The target is a cation transporter from Clostridium, possibly a single domain of it: MKSVLRVGNICSVNDVNKVRNVVSQNEGVVACYINKENKIVEIIYDNYLLKLDDIIESIESLGYFIE

The starting antibody Fv, with its heavy and light chains each numbered sequentially: VH: QVQLVQSGAEVKKPGSSVKVSCKASGGSISKNRASWVRQAPGQGLEWMGWIVGLVDIINYAQKFQGRVIITADESSNTAYMELNSLKSEDTAVYYCAKDELLRDGPGQPYKYIPFGIWGQGTMVTVSS VL: DIVLTQTPLSLPVSLGDQASISCRSSQSLLDSYGRTRLHWYLQKPGQSPKLLIYKVSDRASGVPDRFSGSGSGTDFTLKISRVEAEDLGVYFCSQDYDQRVFTFGAGTKLELK

This is the structural model for those sequences.
Amino acid sequence: MKSVLRVGNICSVNDVNKVRNVVSQNEGVVACYINKENKIVEIIYDNYLLKLDDIIESIESLGYFIE
Amino acid sequence: QVQLVQSGAEVKKPGSSVKVSCKASGGSISKNRASWVRQAPGQGLEWMGWIVGLVDIINYAQKFQGRVIITADESSNTAYMELNSLKSEDTAVYYCAKDELLRDGPGQPYKYIPFGIWGQGTMVTVSS
Amino acid sequence: DIVLTQTPLSLPVSLGDQASISCRSSQSLLDSYGRTRLHWYLQKPGQSPKLLIYKVSDRASGVPDRFSGSGSGTDFTLKISRVEAEDLGVYFCSQDYDQRVFTFGAGTKLELK
């Protein structure tokens, strides 16, 4: 499963690292690609183990906004 | 298991400022949103703002923008709310509340729990 | 800001009654990802608020199953199947639809007749 999110308040490399880490903590995430410049987060995951909502909530728990 | 303990009651004069503390134990104050909510006597709940200290992301309610300063200190595991230019209308109990990111067990998805933990409240009285 | 209107503001009951509390939002709380961020809190006399229900229908840890939440869009309901003395207090609905701003309903006081 591939999902694409826009995270409006990613500004720095530190933000990229924090978002990648919190996404990757969920079992079932295969890959997480982040483009800091356009604020796009691409996630490849096993949708039998993990729903998109779980990934979104992990990102939001750090104070990042999903647009 | 996670607890929030707030500083004691304060009596203030109009025009002064107050700074209320909220110390966490059994969990981090900085990893998730730490919010401040107030309740005037006999009234409902009014959200003031939140901070995620780990990433320095802050959001204030528009009503309090310019008067409220919310901070978090990771080393002391404490959040603070400072309210400036106090008026009698600011007499209220001030609560801190914390979100949680929890899972039911290994391999389970994390769940985001809004305002899952509340402090005991701090009475601030503003009177001449 | 999104306004939450609770009805009734006061709900007198006898122990064992079913209670039903309404929360209406000034706009739909259904987001583009199919999520609805509407929550319920109970404040017992002399205590801090406590999370009861989150995301419409999910019970917080330790909350008895006599509490249930339902609704969609703009209309939400909290039900208590059989009121017990420990359930008395003020119930608040709350929303954080955009994850930036919280608002609360005015509260519903559940009290003995």

All structures and binding outcomes here are computed predictions, and none comes from an experiment.

## Candidate 1: heavy position 32

Introduced into the starting design, N to L at heavy position 32 produces a large loss in predicted binding. The asparagine, in CDR-H1, hydrogen-bonds to the backbone of target S61. A leucine side chain cannot do that, although without a reliable pose for this variant the cause stays uncertain. The starting design remains the running best.

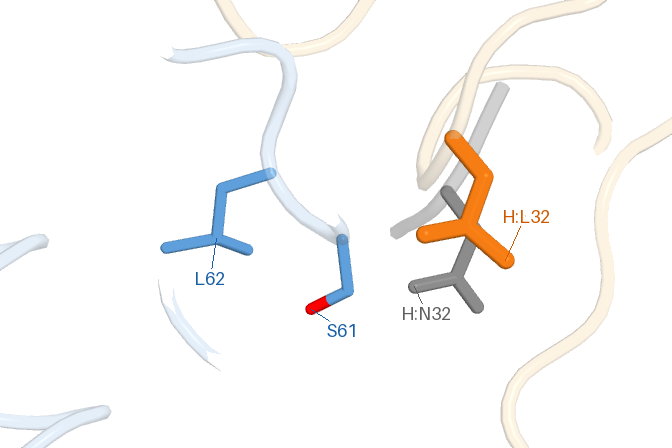
N to L at heavy position 32 near target S61 and L62, with the old side chain gray, the new one orange and target residues blue. In every panel, a dashed line is a polar contact in that particular model; only those that persist from model to model count as bonds in the text.

## Candidate 2: heavy position 110

Taken alone, the variant with Y to N at heavy position 110 is predicted to bind about as tightly as the running best. The CDR-H3 tyrosine rests against target Q25, whereas asparagine only grazes target E57. Heavy N32 also loses its hydrogen bond, which suggests that this bond alone does not explain the previous result. Tyrosine stays.

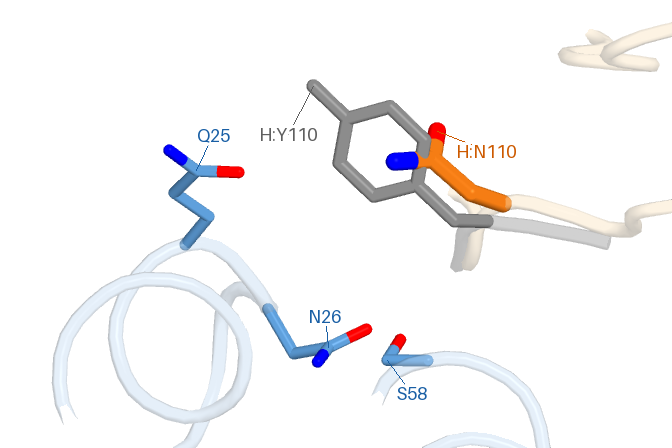
Y to N at heavy position 110, with target Q25, N26 and S58.

## Candidate 3: heavy position 55

The binder is changed from V to Q at heavy position 55, and predicted binding suffers. The CDR-H2 valine sits against target K18 and Y64. Glutamine is longer and more flexible and may fit poorly there, but the variant cannot be placed on the target with confidence. The change is dropped.

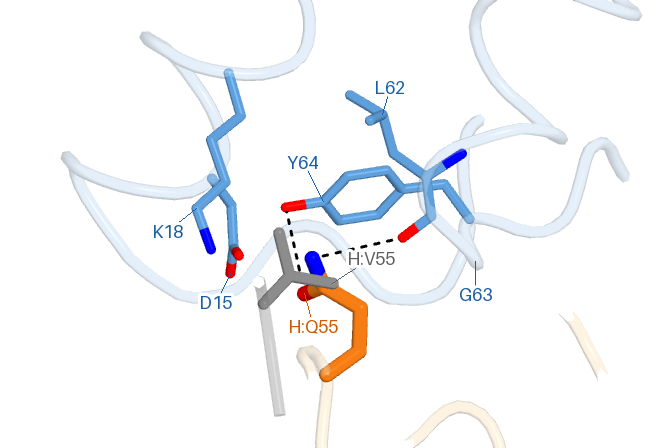
V to Q at heavy position 55, with target D15, K18, L62, G63 and Y64.

## Candidate 4: heavy position 31

Here is the prediction for K to V at heavy position 31: binding is sharply down. The lysine only brushes target S61 and L62, and the valine variant has no dependable pose. Such faint contacts do not explain so large a loss. Lysine stays.

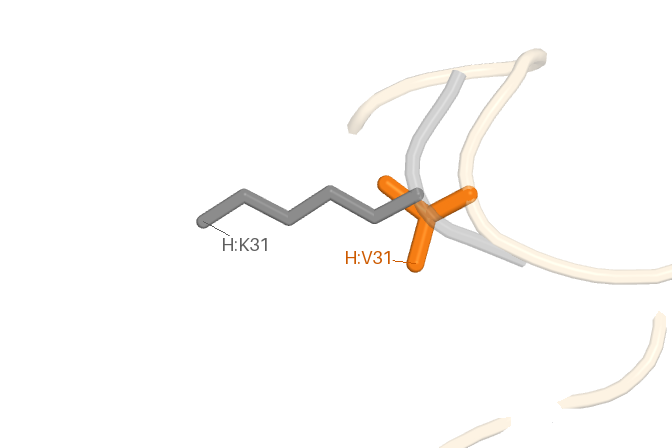
K to V at heavy position 31, with no target residue near enough to show.

## Candidate 5: heavy position 33

For R to P at heavy position 33, the model gives improved binding. Arginine hardly reaches target S61, while proline sits against this helical residue. Elsewhere, light Q99 leaves target E60 for target F65. The compact ring may fit the helix surface better, and its restricted backbone may steady CDR-H1. This candidate becomes the running best.

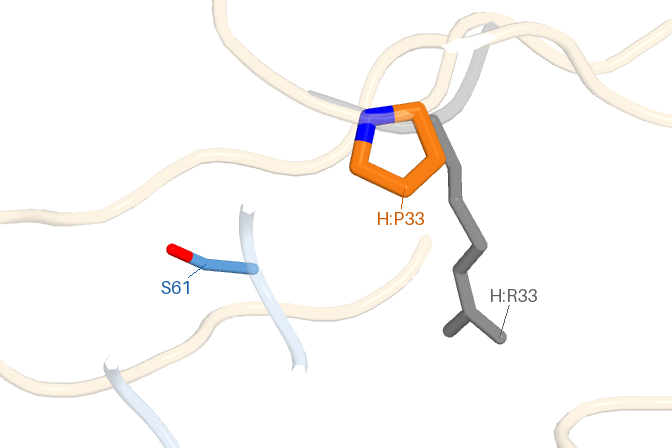
R to P at heavy position 33, with target S61.

## Candidate 6: heavy position 31

Relative to the running best, K to P at heavy position 31 makes the antibody a far poorer predicted binder. Again the lysine's slight contact with target S61 and L62 gives way to an uncertain pose. Valine and proline both restrict the backbone and remove a positive charge, so either loop shape or charge could matter. The change is discarded.

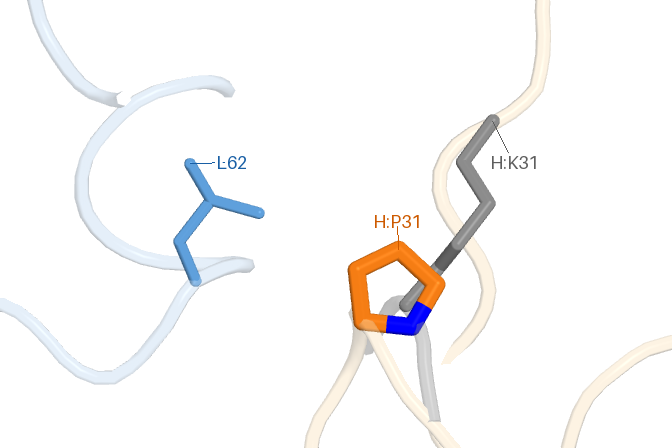
K to P at heavy position 31, with target L62.

## Candidate 7: heavy position 112

Introduced into the running best, Y to L at heavy position 112 produces a gain in predicted binding. Leucine keeps the tyrosine's packing against target E57 and S61, and the hydrogen bond from its own backbone to E57, while adding contact with target E60. New salt bridges join light R35 and K55 to target D53, and light R37 to target E57. The smaller side chain may let these basic residues approach the acidic helix. The change is carried forward.

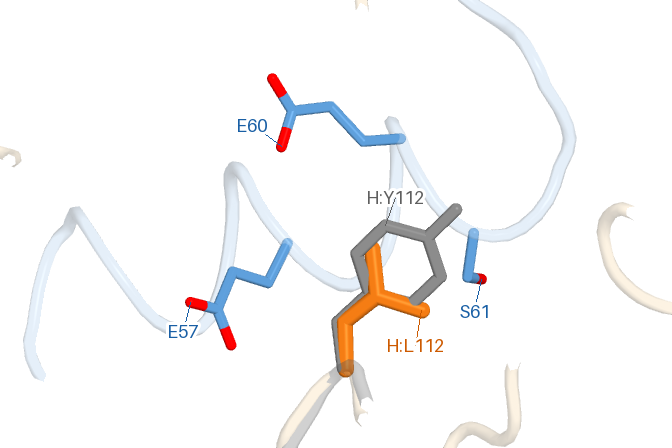
Y to L at heavy position 112, with target E57, E60 and S61.

## Candidate 8: heavy position 110

Taken alone, the variant with Y to L at heavy position 110 is expected to bind less tightly than the running best. Tyrosine's packing against target Q25 becomes glancing contact with target Q25, N26, D54 and S58. Since asparagine is tolerated, this polar patch may disfavor a purely nonpolar side chain. Tyrosine is retained.

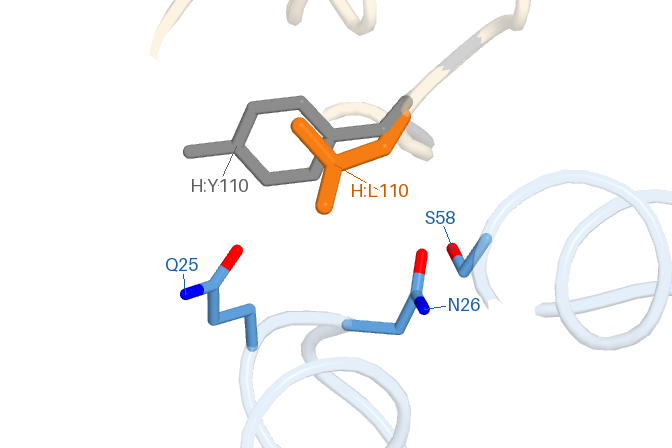
Y to L at heavy position 110, with target Q25, N26 and S58.

## Candidate 9: heavy position 112

The binder is changed from L to M at heavy position 112, and the computed result is impaired binding. Methionine keeps the backbone hydrogen bond to target E57 but stops packing against that residue. Heavy N32, L54 and L101 also lose contacts with target S61, K18 and S58, respectively. Branched leucine may fill this space better than a flexible, unbranched chain, and it stays.

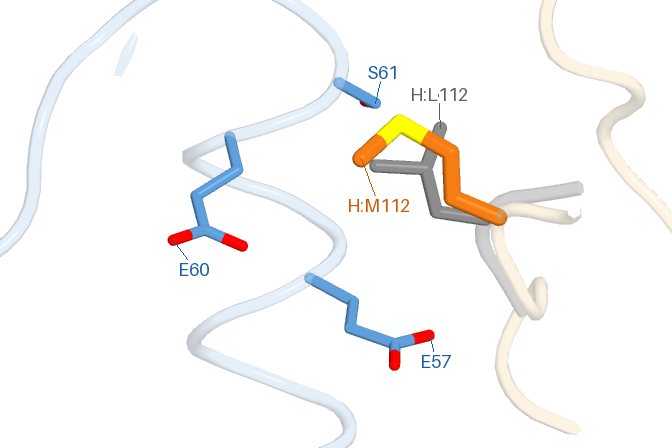
L to M at heavy position 112, with target E57, E60 and S61.

## Candidate 10: heavy position 55

Here is the call for V to T at heavy position 55: predicted binding is up. Threonine keeps valine's contact with target Y64, trades target K18 for L62, and hydrogen-bonds to the L62 backbone. Unlike glutamine, it offers a polar group within a valine-like shape, which may explain the gain. That gain comes even though heavy N32, W50 and L54 lose contacts with target S61, F65 and K18, respectively. The change joins the running best.

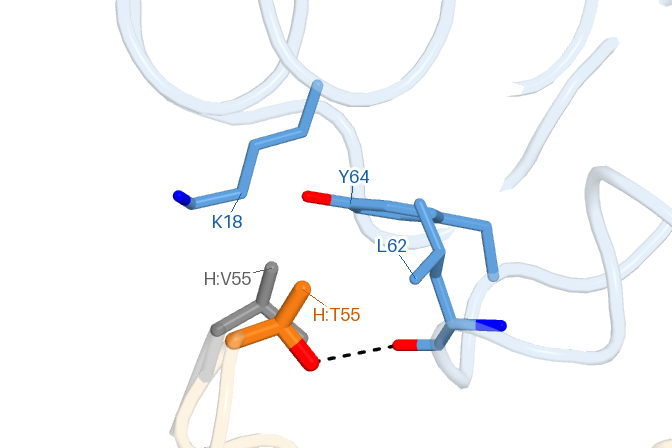
V to T at heavy position 55, with target K18, L62 and Y64.

## Candidate 11: heavy position 50

For W to H at heavy position 50, the model gives severely impaired binding. Tryptophan lies on target G63, while histidine finds no lasting contact. Glycine leaves its backbone exposed, and covering it may take a ring as broad as tryptophan's. Heavy Y110 also loses target Q25 and N26, and new light-chain contacts do not compensate. Tryptophan stays.

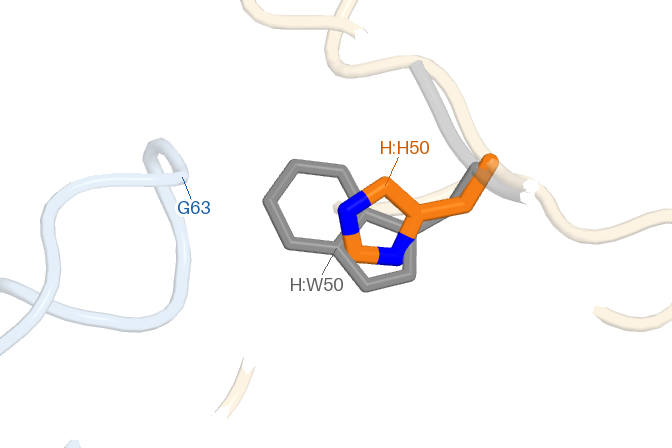
W to H at heavy position 50, with target G63.

## Candidate 12: light position 99

Relative to the running best, Q to L at light position 99 makes the antibody a roughly equivalent predicted binder. Both side chains lean on target F65 from CDR-L3. Heavy W50 and N59 gain contact with that ring, but light R37 loses its salt bridge to target E57, and these effects may cancel. The change is not kept.

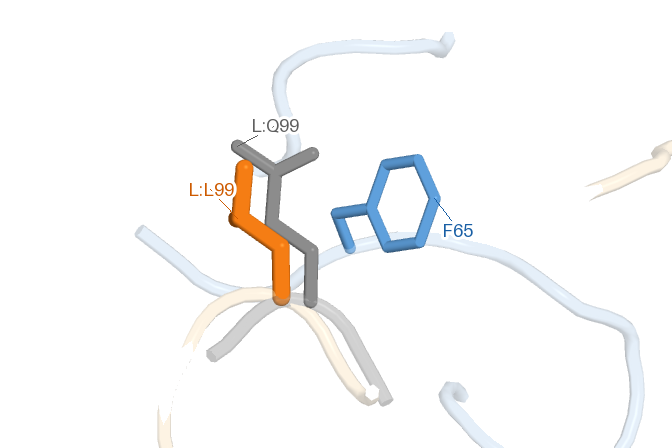
Q to L at light position 99, with target F65.

## Candidate 13: heavy position 112

Introduced into the running best, L to W at heavy position 112 produces a loss in predicted binding. Tryptophan still touches target E57, E60 and S61, but its backbone no longer bonds to E57, and light K55 loses its salt bridge to target D53. As with tyrosine, a bulky ring may hold the helix away from its partners. Leucine remains.

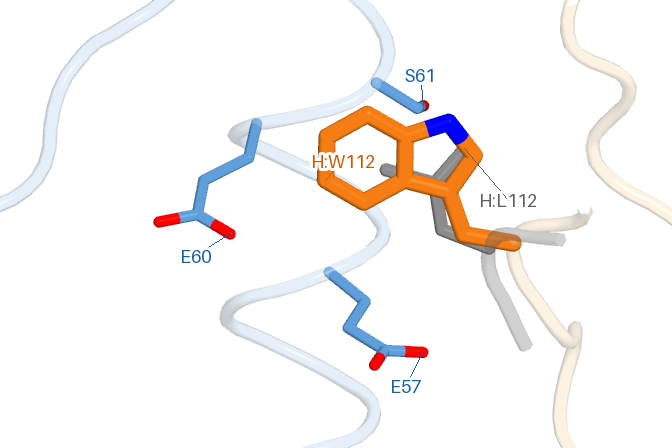
L to W at heavy position 112, with target E57, E60 and S61.

## Candidate 14: heavy position 107

Taken alone, the variant with G to H at heavy position 107 is predicted to bind about as tightly as the running best. Glycine hydrogen-bonds through its backbone to target E27, while histidine both bonds to and packs against it. Exchanging one hydrogen bond for another seems to add little, even with extra packing. Glycine stays.

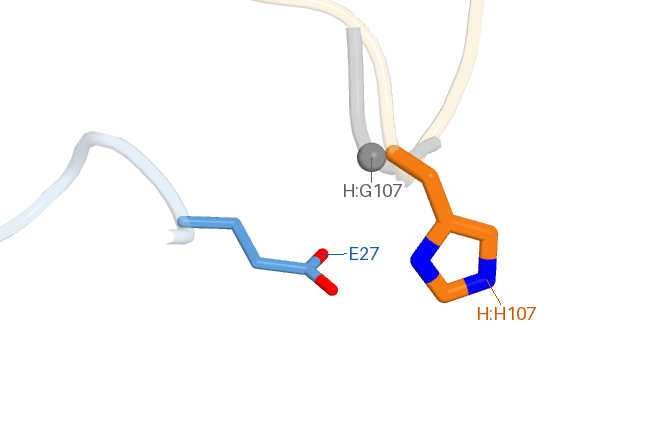
G to H at heavy position 107, with target E27.

## Candidate 15: light position 35

The binder is changed from R to Q at light position 35, and weaker predicted binding follows. The CDR-L1 arginine forms salt bridges with target D53 and E60 and lies against target D53 and I56. Neutral glutamine keeps only the packing against D53. Light R37 and K55 also lose bridges to target E57 and D53, respectively, suggesting that these charged residues work together. The change is dropped.

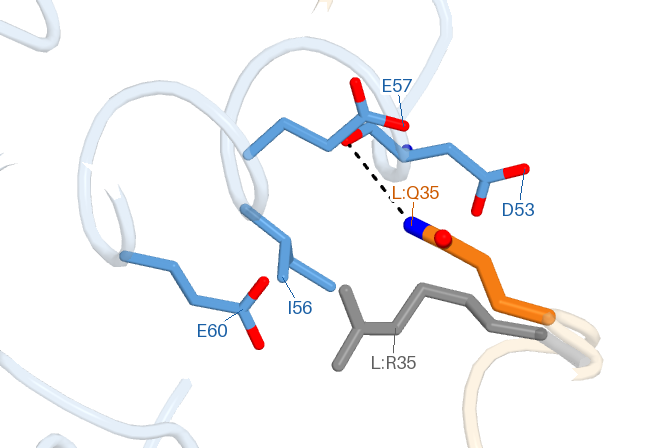
R to Q at light position 35, with target D53, I56, E57 and E60.

## Candidate 16: heavy position 101

Here is the prediction for L to E at heavy position 101: binding is down. Leucine nestles against target S58 and S61, whereas glutamate holds no stable contact. Heavy Y110 shifts from target Q25 and N26 to target E57, S58 and S61, and light R37 loses its bridge to E57. A negative charge is probably unwelcome beside this acidic helix. Leucine is retained.

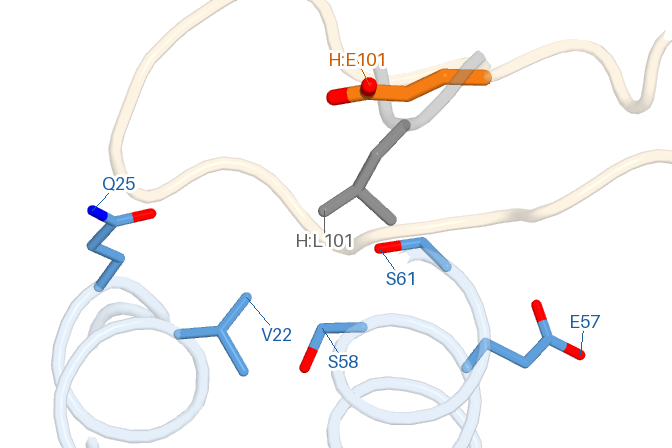
L to E at heavy position 101, with target V22, Q25, E57, S58 and S61.

## Candidate 17: light position 35

For R to N at light position 35, the model gives impaired binding. Asparagine touches and hydrogen-bonds to target D53, but lacks arginine's salt bridges and its contact with target I56. Light R37 again loses its bridge to target E57. Together with glutamine, this suggests that a neutral amide cannot replace arginine's charge and reach. Arginine stays.

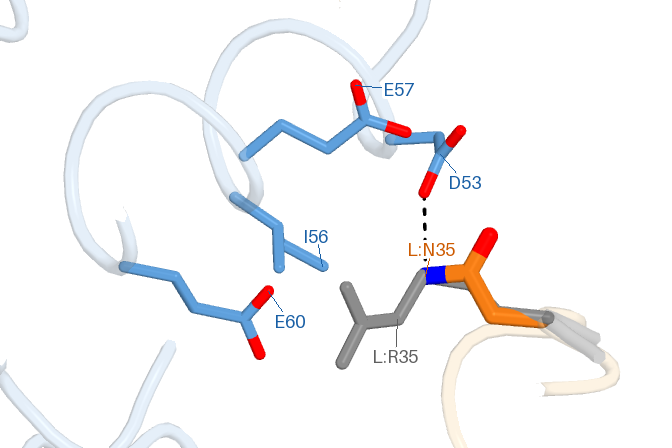
R to N at light position 35, with target D53, I56, E57 and E60.

## Candidate 18: light position 99

Relative to the running best, Q to H at light position 99 makes the antibody a comparable predicted binder. Histidine rests on target F65 just as glutamine does, and heavy W50 regains contact with that ring. As with leucine, more contact around F65 brings no evident benefit. Glutamine remains.

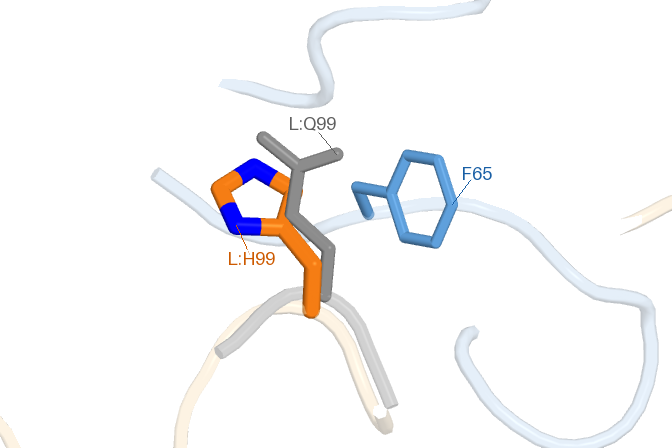
Q to H at light position 99, with target F65.

## The resulting design

The overall best is candidate 10, which carries R to P at heavy position 33, V to T at heavy position 55 and Y to L at heavy position 112. It is predicted to bind far better than the starting design, and its interface is modelled with confidence.

Its sequence is: VH: QVQLVQSGAEVKKPGSSVKVSCKASGGSISKNPASWVRQAPGQGLEWMGWIVGLTDIINYAQKFQGRVIITADESSNTAYMELNSLKSEDTAVYYCAKDELLRDGPGQPYKLIPFGIWGQGTMVTVSS VL: DIVLTQTPLSLPVSLGDQASISCRSSQSLLDSYGRTRLHWYLQKPGQSPKLLIYKVSDRASGVPDRFSGSGSGTDFTLKISRVEAEDLGVYFCSQDYDQRVFTFGAGTKLELK

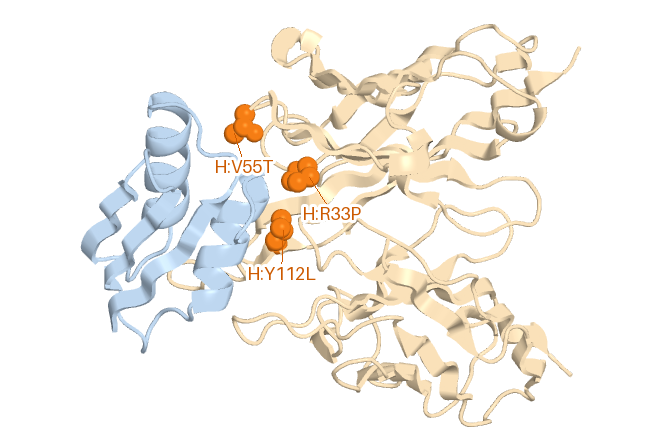
The whole final complex, with the target pale blue, the binder pale orange and side chains that differ from the start as orange spheres.

## What this target wants

The predictions favor positive charge facing the target helix that bears D53, E57 and E60. Light R35, R37 and K55 supply it, and at light position 35 arginine does better than either neutral amide. Around target S61 on the same helix, they favor modest nonpolar side chains: proline at heavy position 33 and leucine at heavy positions 101 and 112.

Where the helix runs into a loop, at target L62, G63 and Y64, the predictions favor a broad tryptophan ring at heavy position 50 and a small, hydrogen-bonding threonine at heavy position 55. Heavy V52 and I57 also pack here, and light Y33 covers target L5, I56 and I66, though no candidate tests these residues. There is some freedom elsewhere: light position 99 accepts leucine or histidine, heavy position 107 histidine, and heavy position 110 asparagine, all without a clear gain.

The predictions weigh most strongly against histidine at heavy position 50, valine or proline at heavy position 31, and leucine at heavy position 32. They also disfavor glutamine at heavy position 55, glutamate at heavy position 101, leucine at heavy position 110, and methionine or large rings at heavy position 112. As heavy K31 suggests, a residue that makes little contact is not necessarily free to change.